# Side-chain swaps in a nanobody against HPr

The target was the phosphocarrier protein HPr: MKELTVEITNESGLHARPATAFTQLAAKFASKVTIAANGKTADAKSILTVLTLGATKGTSVTLTADGADEDDALVALSEFLTTNHD

The starting nanobody, numbered sequentially along its chain, was: QVQLVESGGALVQPGGSLRLSCAASGFTFSDYMMRWYRQAPGKEREWVAGIASRSGVTVYEDSVEGRFTISRDDARNTVYLQMNSLKPEDTAVYYCAAGNVEQSSGIKNYWGQGTQVTVSS

Backbone model:
């Protein structure tokens, strides 16, 4: 299990469209991935729960990955949260 | 044909520094996240550091954070590992790995042959 905390610098945050892209990326990894923000925790592979986080630019989030590809999952997802994709 | 060739492994004293290089060919380098792993005798291979397929995002194993720096040069198809403040426990064969995320199947990995790093008085 590995944990990483990052600040969202992506201009769009985790709104509906970016949240969809985020969960699709997370689903490519075999590891269980959770994301915590604003006192809430979500399954990173579930669009519905990710949307409940209210995560915007400047929000500090904690990613937790547990599985064979946990380290690679953290690299890819941290890049998503800190890079503009729109 | 995919090829990853590590170089730069050496014998160094504790506290010393070493820079590893991994030259890549046979794939579109900029599409791959690059990683360094290491394996000490009698131990399982462990992840050391990773750098995203785009420049800028790096993640480190806790025991090397602050001492090691991974970087990539996409123009030269090369990934680097700068190792500072080396300790005897860093002694291992270091492997370069390239990973491309495929939908619904996890990460497809390619491995290099390894380069030996020995930290000893």
């Amino acid at each position: 299990m590995k944990e990483l905390t990052v600040e969202i610098t992506n201009e769009s945050g985790l709104h509906a469209r970016p949240a969809t892209a985020f969960t699709q990326l997370a689903a490519k990894f075999a590891s269980k991935v959770t994301i915590a923000a604003n006192g809430k925790t979500a399954d990173a592979k579930s669009i519905l729960t990710v949307l409940t986080l209210g995560a915007t630019k400047g929000t500090s989030v904690t990613l937790t990955a547990d599985g064979a590809d946990e380290d690679d999952a953290l690299v890819a997802l941290s890049e998503f949260l800190t890079t503009n994709h729109d | 044909q995919v090829q990853l060739v590590e170089s730069g492994g050496a014998l160094v004293q504790p506290g010393g520094s070493l820079r590893l290089s991994c030259a890549a060919s046979g794939f579109t380098f900029s599409d791959y996240m690059m990683r360094w792993y290491r394996q000490a005798p009698g131990k399982e291979r462990e992840w050391v550091a990773g750098i995203a397929s785009r420049s800028g995002v790096t993640v480190y194993e806790d025991s090397v954070e602050g001492r090691f720096t991974i970087s990539r040069d996409d123009a030269r198809n090369t990934v680097y590992l700068q190792m500072n403040s080396l300790k005897p426990e860093d002694t291992a064969v270091y492997y370069c790995a390239a990973g491309n995320v495929e939908q619904s199947s996890g990460i497809k990995n390619y491995w290099g042959q390894g380069t030996q790093v020995t930290v000893s008085s």

Every structure and every effect on binding here was computed, not measured.

## Ala52Leu/Ile107Leu

Taken on its own, this pair appeared binding-neutral in the prediction, so the starting design remained our template, the design to beat. The nanobody sat differently, though. Its residue 52, in CDR2, moved from target Glu79 to Phe29 and Asp72, while residue 107, in CDR3, left those two for target Leu4 and Val75.

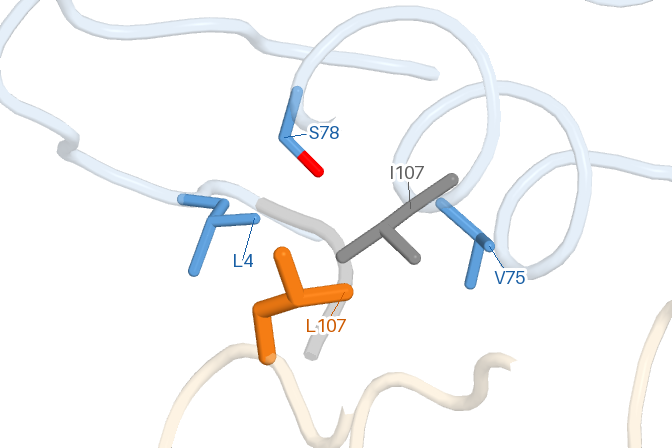
Ile107Leu near target Leu4, Val75 and Ser78, with the old binder laid onto the new pose (old side chain gray, new orange, target residues blue). Each close-up shows one of several predicted models, with close polar atoms joined by dashes; only those that persist from model to model count as bonds in the text.

## Arg35Trp/Val101Asp

Basically, these swaps pushed predicted binding sharply downward. In CDR1, Arg35 had formed a salt bridge with target Asp72, and in CDR3, Val101 had rested against target Phe29. The candidate had no reliable placement. Losing a charge pair or putting a carboxylate against an aromatic ring could each have been responsible.

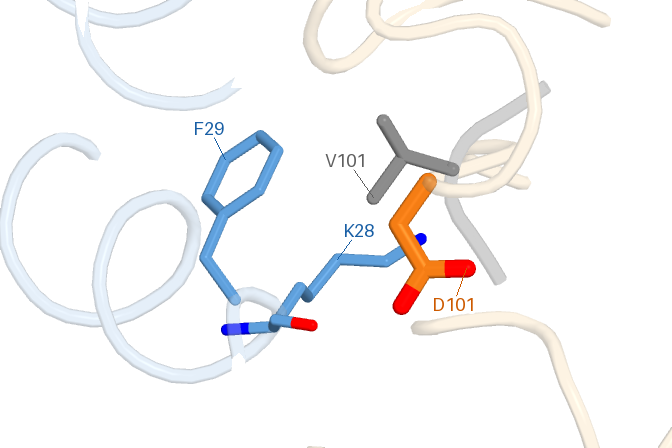
Val101Asp beside target Lys28 and Phe29.

## Arg35Asn/Val57Phe

Under these swaps, predicted affinity went down. Neutral asparagine could not reproduce the salt bridge to target Asp72, and phenylalanine added bulk where CDR2's Val57 had met target Ser78. With no trustworthy structure, either remained a suspect.

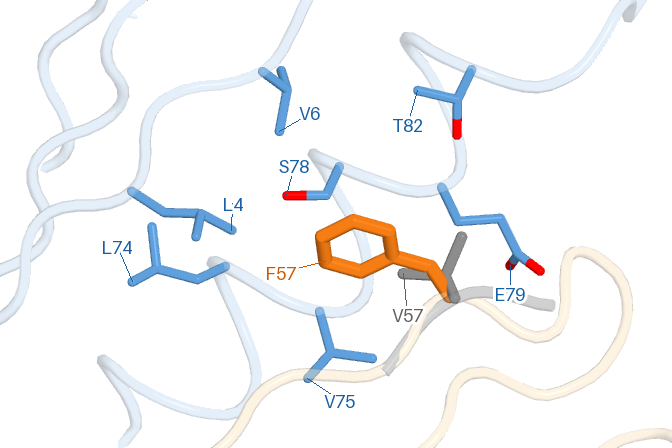
Val57Phe laid onto the template's pose, near target Leu4, Val75 and Ser78.

## Met33Gln/Gly106Glu

Versus the template, this candidate was predicted to bind worse. CDR1's Met33 had leaned on target Asp72, and CDR3's Gly106 had shared a backbone hydrogen bond with target Lys28. No clear arrangement emerged; perhaps glutamine was too polar, or the loop needed glycine's flexibility.

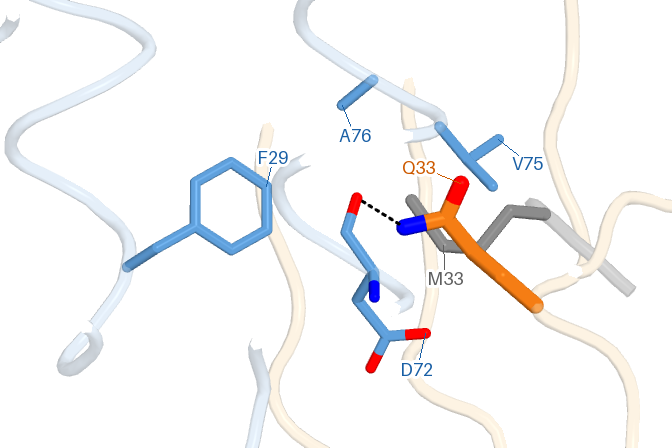
Met33Gln among target Phe29, Asp72, Val75 and Ala76.

## Met33Asn/Ser53Asn

Here the swaps lowered computed binding. A short amide replaced the methionine lying against target Asp72, while CDR2's Ser53 had only grazed target Glu79. Lost packing was a plausible cause, but the new complex was too uncertain to confirm it.

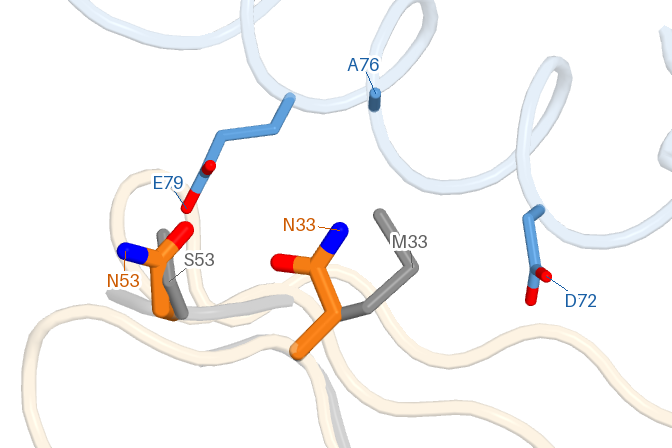
Met33Asn/Ser53Asn laid onto the template's pose, with target Asp72, Ala76 and Glu79.

## Ile107Leu

Taken on its own, Ile107Leu appeared to leave predicted binding unchanged, and it was not kept. Leucine still touched target Asp72 but lost Phe29. A similarly sized hydrophobic side chain seemed an adequate stand-in.

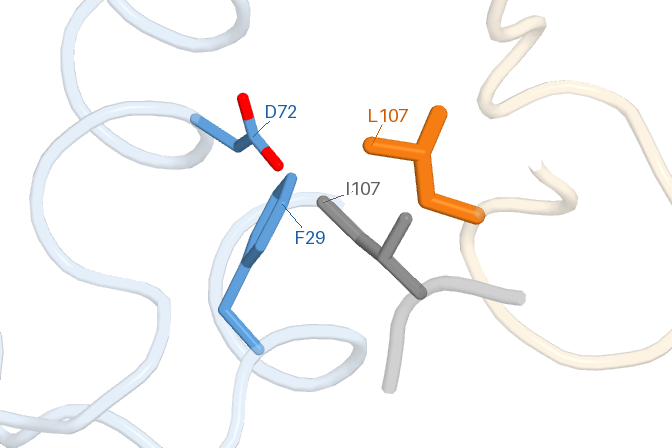
Ile107Leu beside target Phe29 and Asp72.

## Met33Asn/Ser104Trp

Basically, this pair drove modelled binding far downward. It again removed the methionine against target Asp72, and it put a large ring where CDR3's Ser104 had just brushed target Lys28. The candidate could not be placed reliably. Every polar replacement of Met33 had now fared badly, though always alongside another swap.

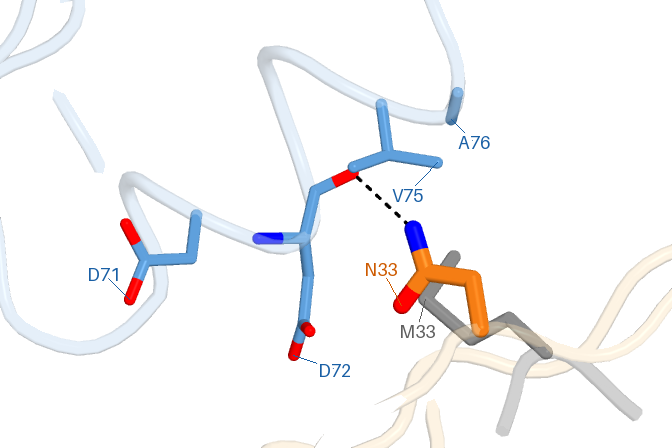
Met33Asn near target Asp71, Asp72, Val75 and Ala76.

## Ala52Leu/Val59Ser

Under these swaps, expected affinity fell steeply. Framework Val59 had covered target Leu74 and Val75, a hydrophobic patch ill suited to serine. Leucine might also have crowded target Glu79, although it had been tolerated in another pairing and pose. There was no dependable structure to settle the matter.

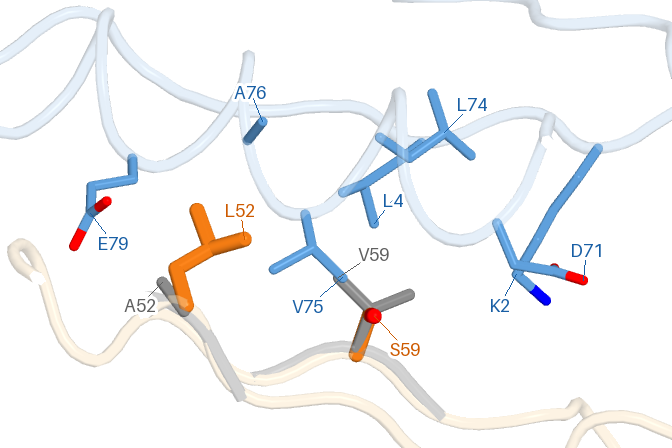
Ala52Leu/Val59Ser laid onto the template's pose, near target Leu74, Val75 and Glu79.

## Arg35Asn

Versus the template, Arg35Asn was predicted to bind about equally well, and it was not adopted. The salt bridge to target Asp72 gave way to a hydrogen bond with target Glu79 in a different pose. So the earlier Arg35Asn/Val57Phe loss probably involved the phenylalanine, alone or in combination.

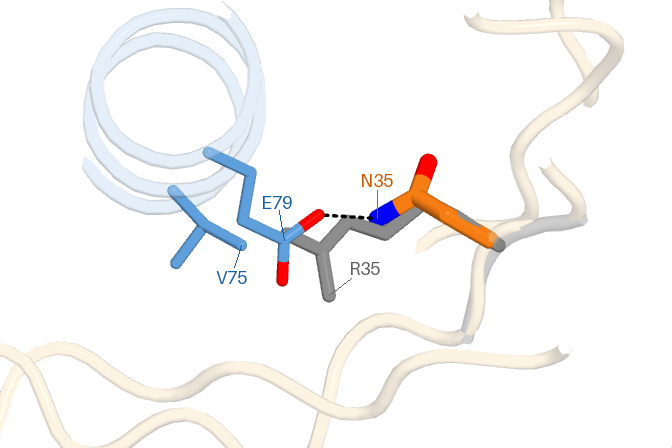
Arg35Asn with target Val75 and Glu79, the old binder laid onto the new pose.

## Ile107Ala

Here the swap lowered predicted binding. Isoleucine had reached target Phe29 and Asp72, whereas the alanine candidate found no convincing fit. Since leucine had been tolerated, this position seemed to need hydrophobic bulk.

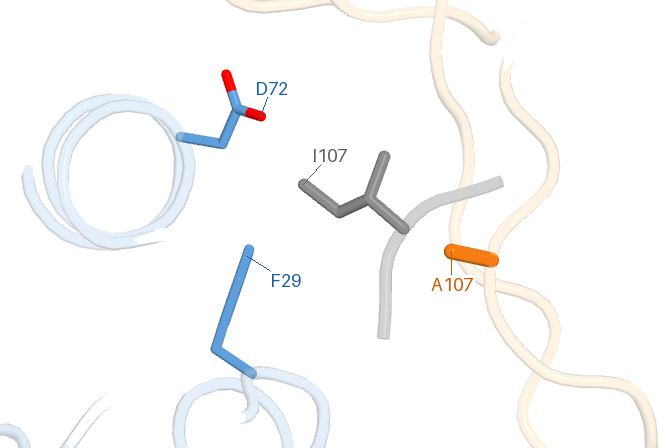
Ile107Ala laid onto the template's pose, beside target Phe29 and Asp72.

## Arg54His/Ser104Arg

Taken as a pair, these swaps appeared to favor binding strongly in the prediction, and the candidate became the template. CDR2's Arg54 had made a backbone hydrogen bond with target Glu79; His54 instead lay against target Thr83. Residue 104 traded a glancing contact with target Lys28 for one with Gln24.

The whole nanobody shifted. Its Met33 moved from target Asp72 to Ala76 and Glu79, and framework Trp47 picked up Asp72, while Val57 and Val101 let go of target Ser78 and Phe29, respectively. That reseating may have explained the gain, but neither swap could claim it alone.

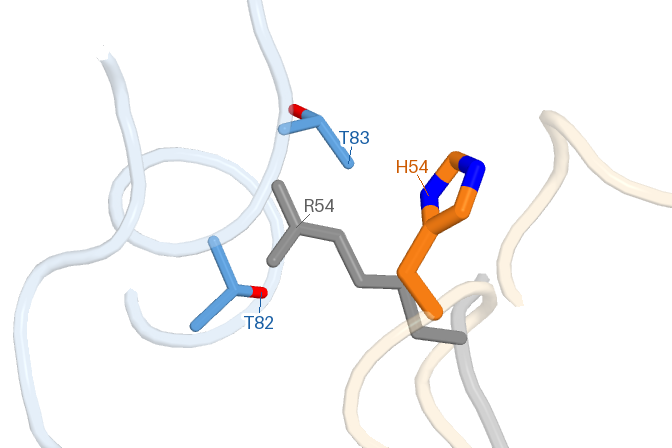
Arg54His with target Thr82 and Thr83, the old binder laid onto the new pose.

## Ser55Asn

Basically, Ser55Asn pushed computed binding far below the new template's. This CDR2 serine had nestled against target Thr82, and with asparagine the placement became uncertain. Probably the spot had little room for a larger amide.

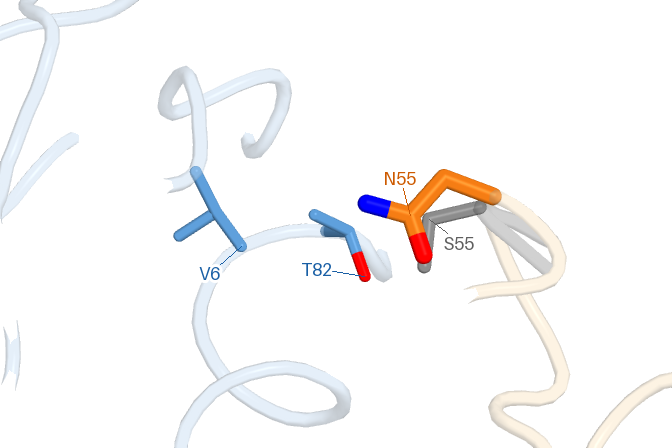
Ser55Asn laid onto the template's pose, near target Val6 and Thr82.

## His54Arg/Gln103Ser

Under this pair, predicted affinity dropped a long way. Residue 54 left target Thr83 and recovered its backbone hydrogen bond with Glu79. CDR3's Gln103 had contacted target Ala21 and His85, but the shorter serine only skimmed Lys28. The nanobody's Met33 slid back to target Asp72, suggesting that the earlier reseating had been partly undone.

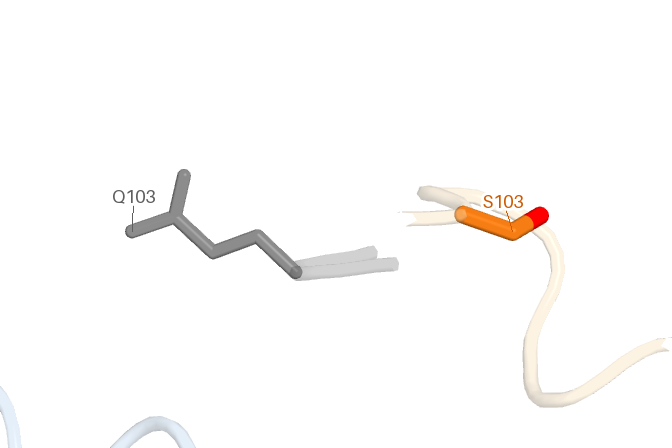
Gln103Ser, the old binder laid onto the new pose, with no target residue close enough to draw.

## Ser53Tyr/His54Tyr

Versus the template, this candidate was modelled to bind far worse. The nanobody lost Ser53's hydrogen bonds to target Glu79 and His54's contact with target Thr83. In a different pose, Tyr53 met target Asp71 and Asp72, and Tyr54 met target Ala68, Asp69 and Asp72. These new contacts apparently could not replace the old grip.

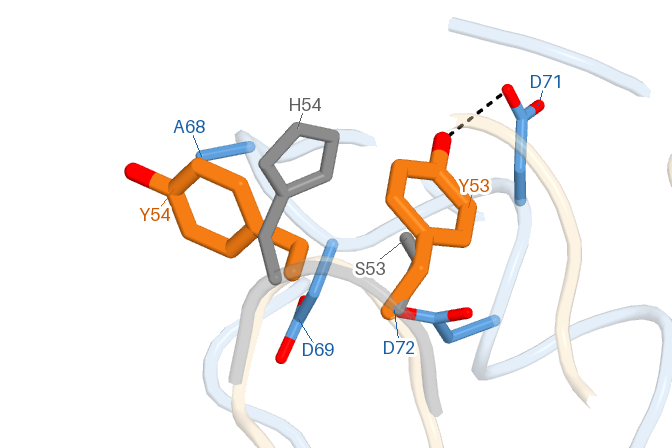
Ser53Tyr/His54Tyr with target Ala68, Asp69, Asp71 and Asp72, the old binder laid onto the new pose.

## Val59Lys/Gly106Tyr

Here the swaps greatly lowered expected binding. Val59 had sat against target Asp71 and Val75, and Gly106 had lightly touched target Leu25 and Lys28. No credible complex emerged. Lysine may have spoiled the hydrophobic contact, as serine might have earlier, or tyrosine may have strained the loop.

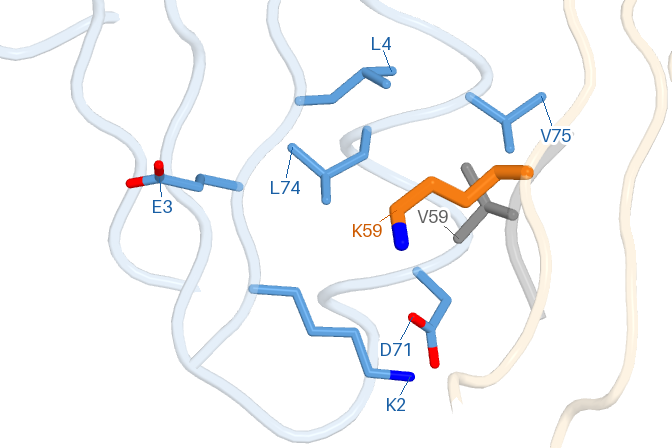
Val59Lys near target Lys2, Asp71, Leu74 and Val75.

## Ser53Trp

Taken on its own, Ser53Trp appeared neutral for predicted binding, so the template stood. Tryptophan kept a hydrogen bond to target Glu79 and lay against it and Ala76. Residue 53's backbone bond to Glu79 disappeared, but the nanobody's His54 and Ser55 formed their own. Bulk seemed acceptable here while Glu79 stayed engaged.

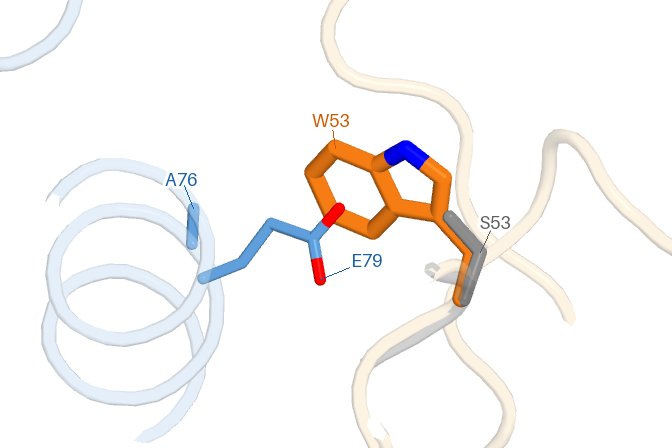
Ser53Trp with target Ala76 and Glu79, the old binder laid onto the new pose.

## Val57Ala/Arg104Tyr

Basically, this pair pushed predicted binding upward, and both swaps entered the template. Ala57 kept valine's contact with target Leu4. Where Arg104 had hardly reached target Gln24, tyrosine hydrogen-bonded to target Arg17 and rested on Ala21, although the nanobody's Val101 lost target Leu25 and Ala76. An uncharged ring with a hydroxyl plausibly suited that spot, but its effect was not isolated.

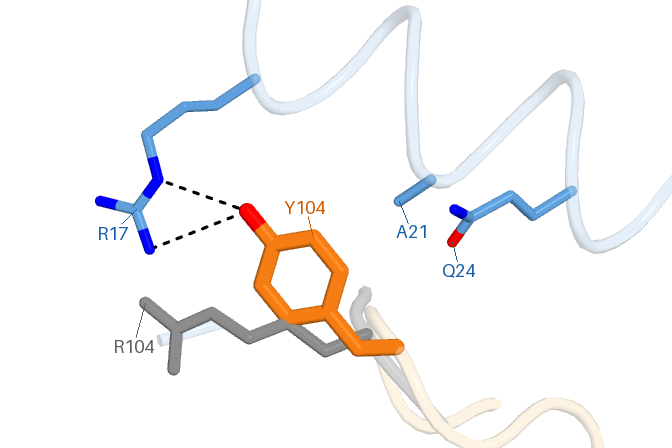
Arg104Tyr beside target Arg17, Ala21 and Gln24.

## Glu102Phe

Under Glu102Phe, computed affinity went up, and the swap was kept. This CDR3 glutamate had made no lasting contact, whereas phenylalanine settled against target Phe80, Thr83 and His85. Its neighbor Val101 also regained target Leu25 and Ala76. The ring probably buried a partly aromatic surface that a carboxylate suited poorly.

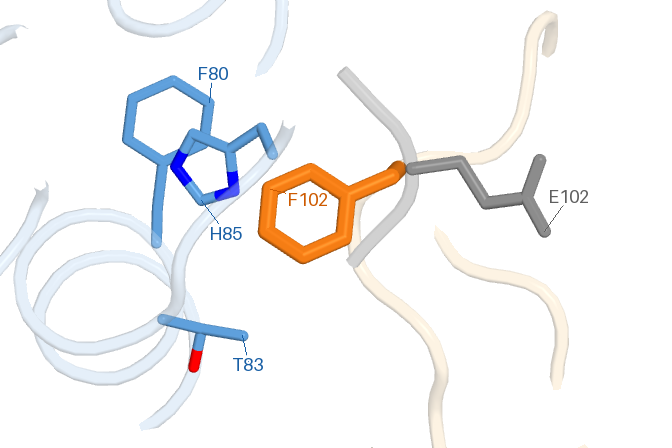
Glu102Phe among target Phe80, Thr83 and His85.

## What HPr wanted from a binder

The best design carried Arg54His/Val57Ala/Glu102Phe/Ser104Tyr and was predicted to bind far better than the start, with a confidently modelled interface: QVQLVESGGALVQPGGSLRLSCAASGFTFSDYMMRWYRQAPGKEREWVAGIASHSGATVYEDSVEGRFTISRDDARNTVYLQMNSLKPEDTAVYYCAAGNVFQYSGIKNYWGQGTQVTVSS

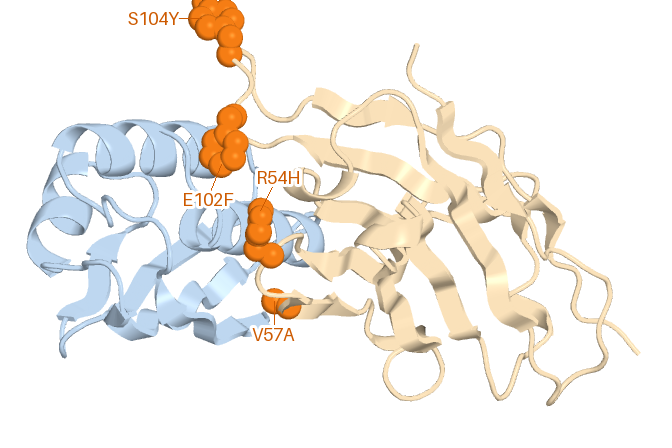
The final complex, with HPr pale blue, the nanobody pale orange and side chains differing from the start as orange spheres.

The predictions favored a hydrophobic CDR3: Val101 against target Leu25, Ala76, Glu79 and Phe80, an aromatic residue 102 against target Phe80, Thr83 and His85, and an isoleucine-sized residue 107 against target Leu25 and Phe29. The nanobody's Met33, Trp47 and Val59 added nonpolar packing around target Val75.

Polar partners completed the favored interface. The nanobody's Arg35 and Trp47 bonded to target Asp72, Ser53 to target Glu79, and Tyr60 and Asp62 to target Lys2, while the small Ser55 fitted against target Thr82. His54, Ala57 and Tyr104 were favored only within paired swaps, and none was among the final model's main contacts.

The predictions argued most directly against shrinking the nanobody's residue 107 to alanine or enlarging 55 to asparagine. Less certainly, because the swaps came in pairs, they disfavored polar residues at 33 and 59, a negative charge at 101, large rings at 35 and 57, replacing Gly106, and changes that drew CDR2 away from target Glu79 and Thr83.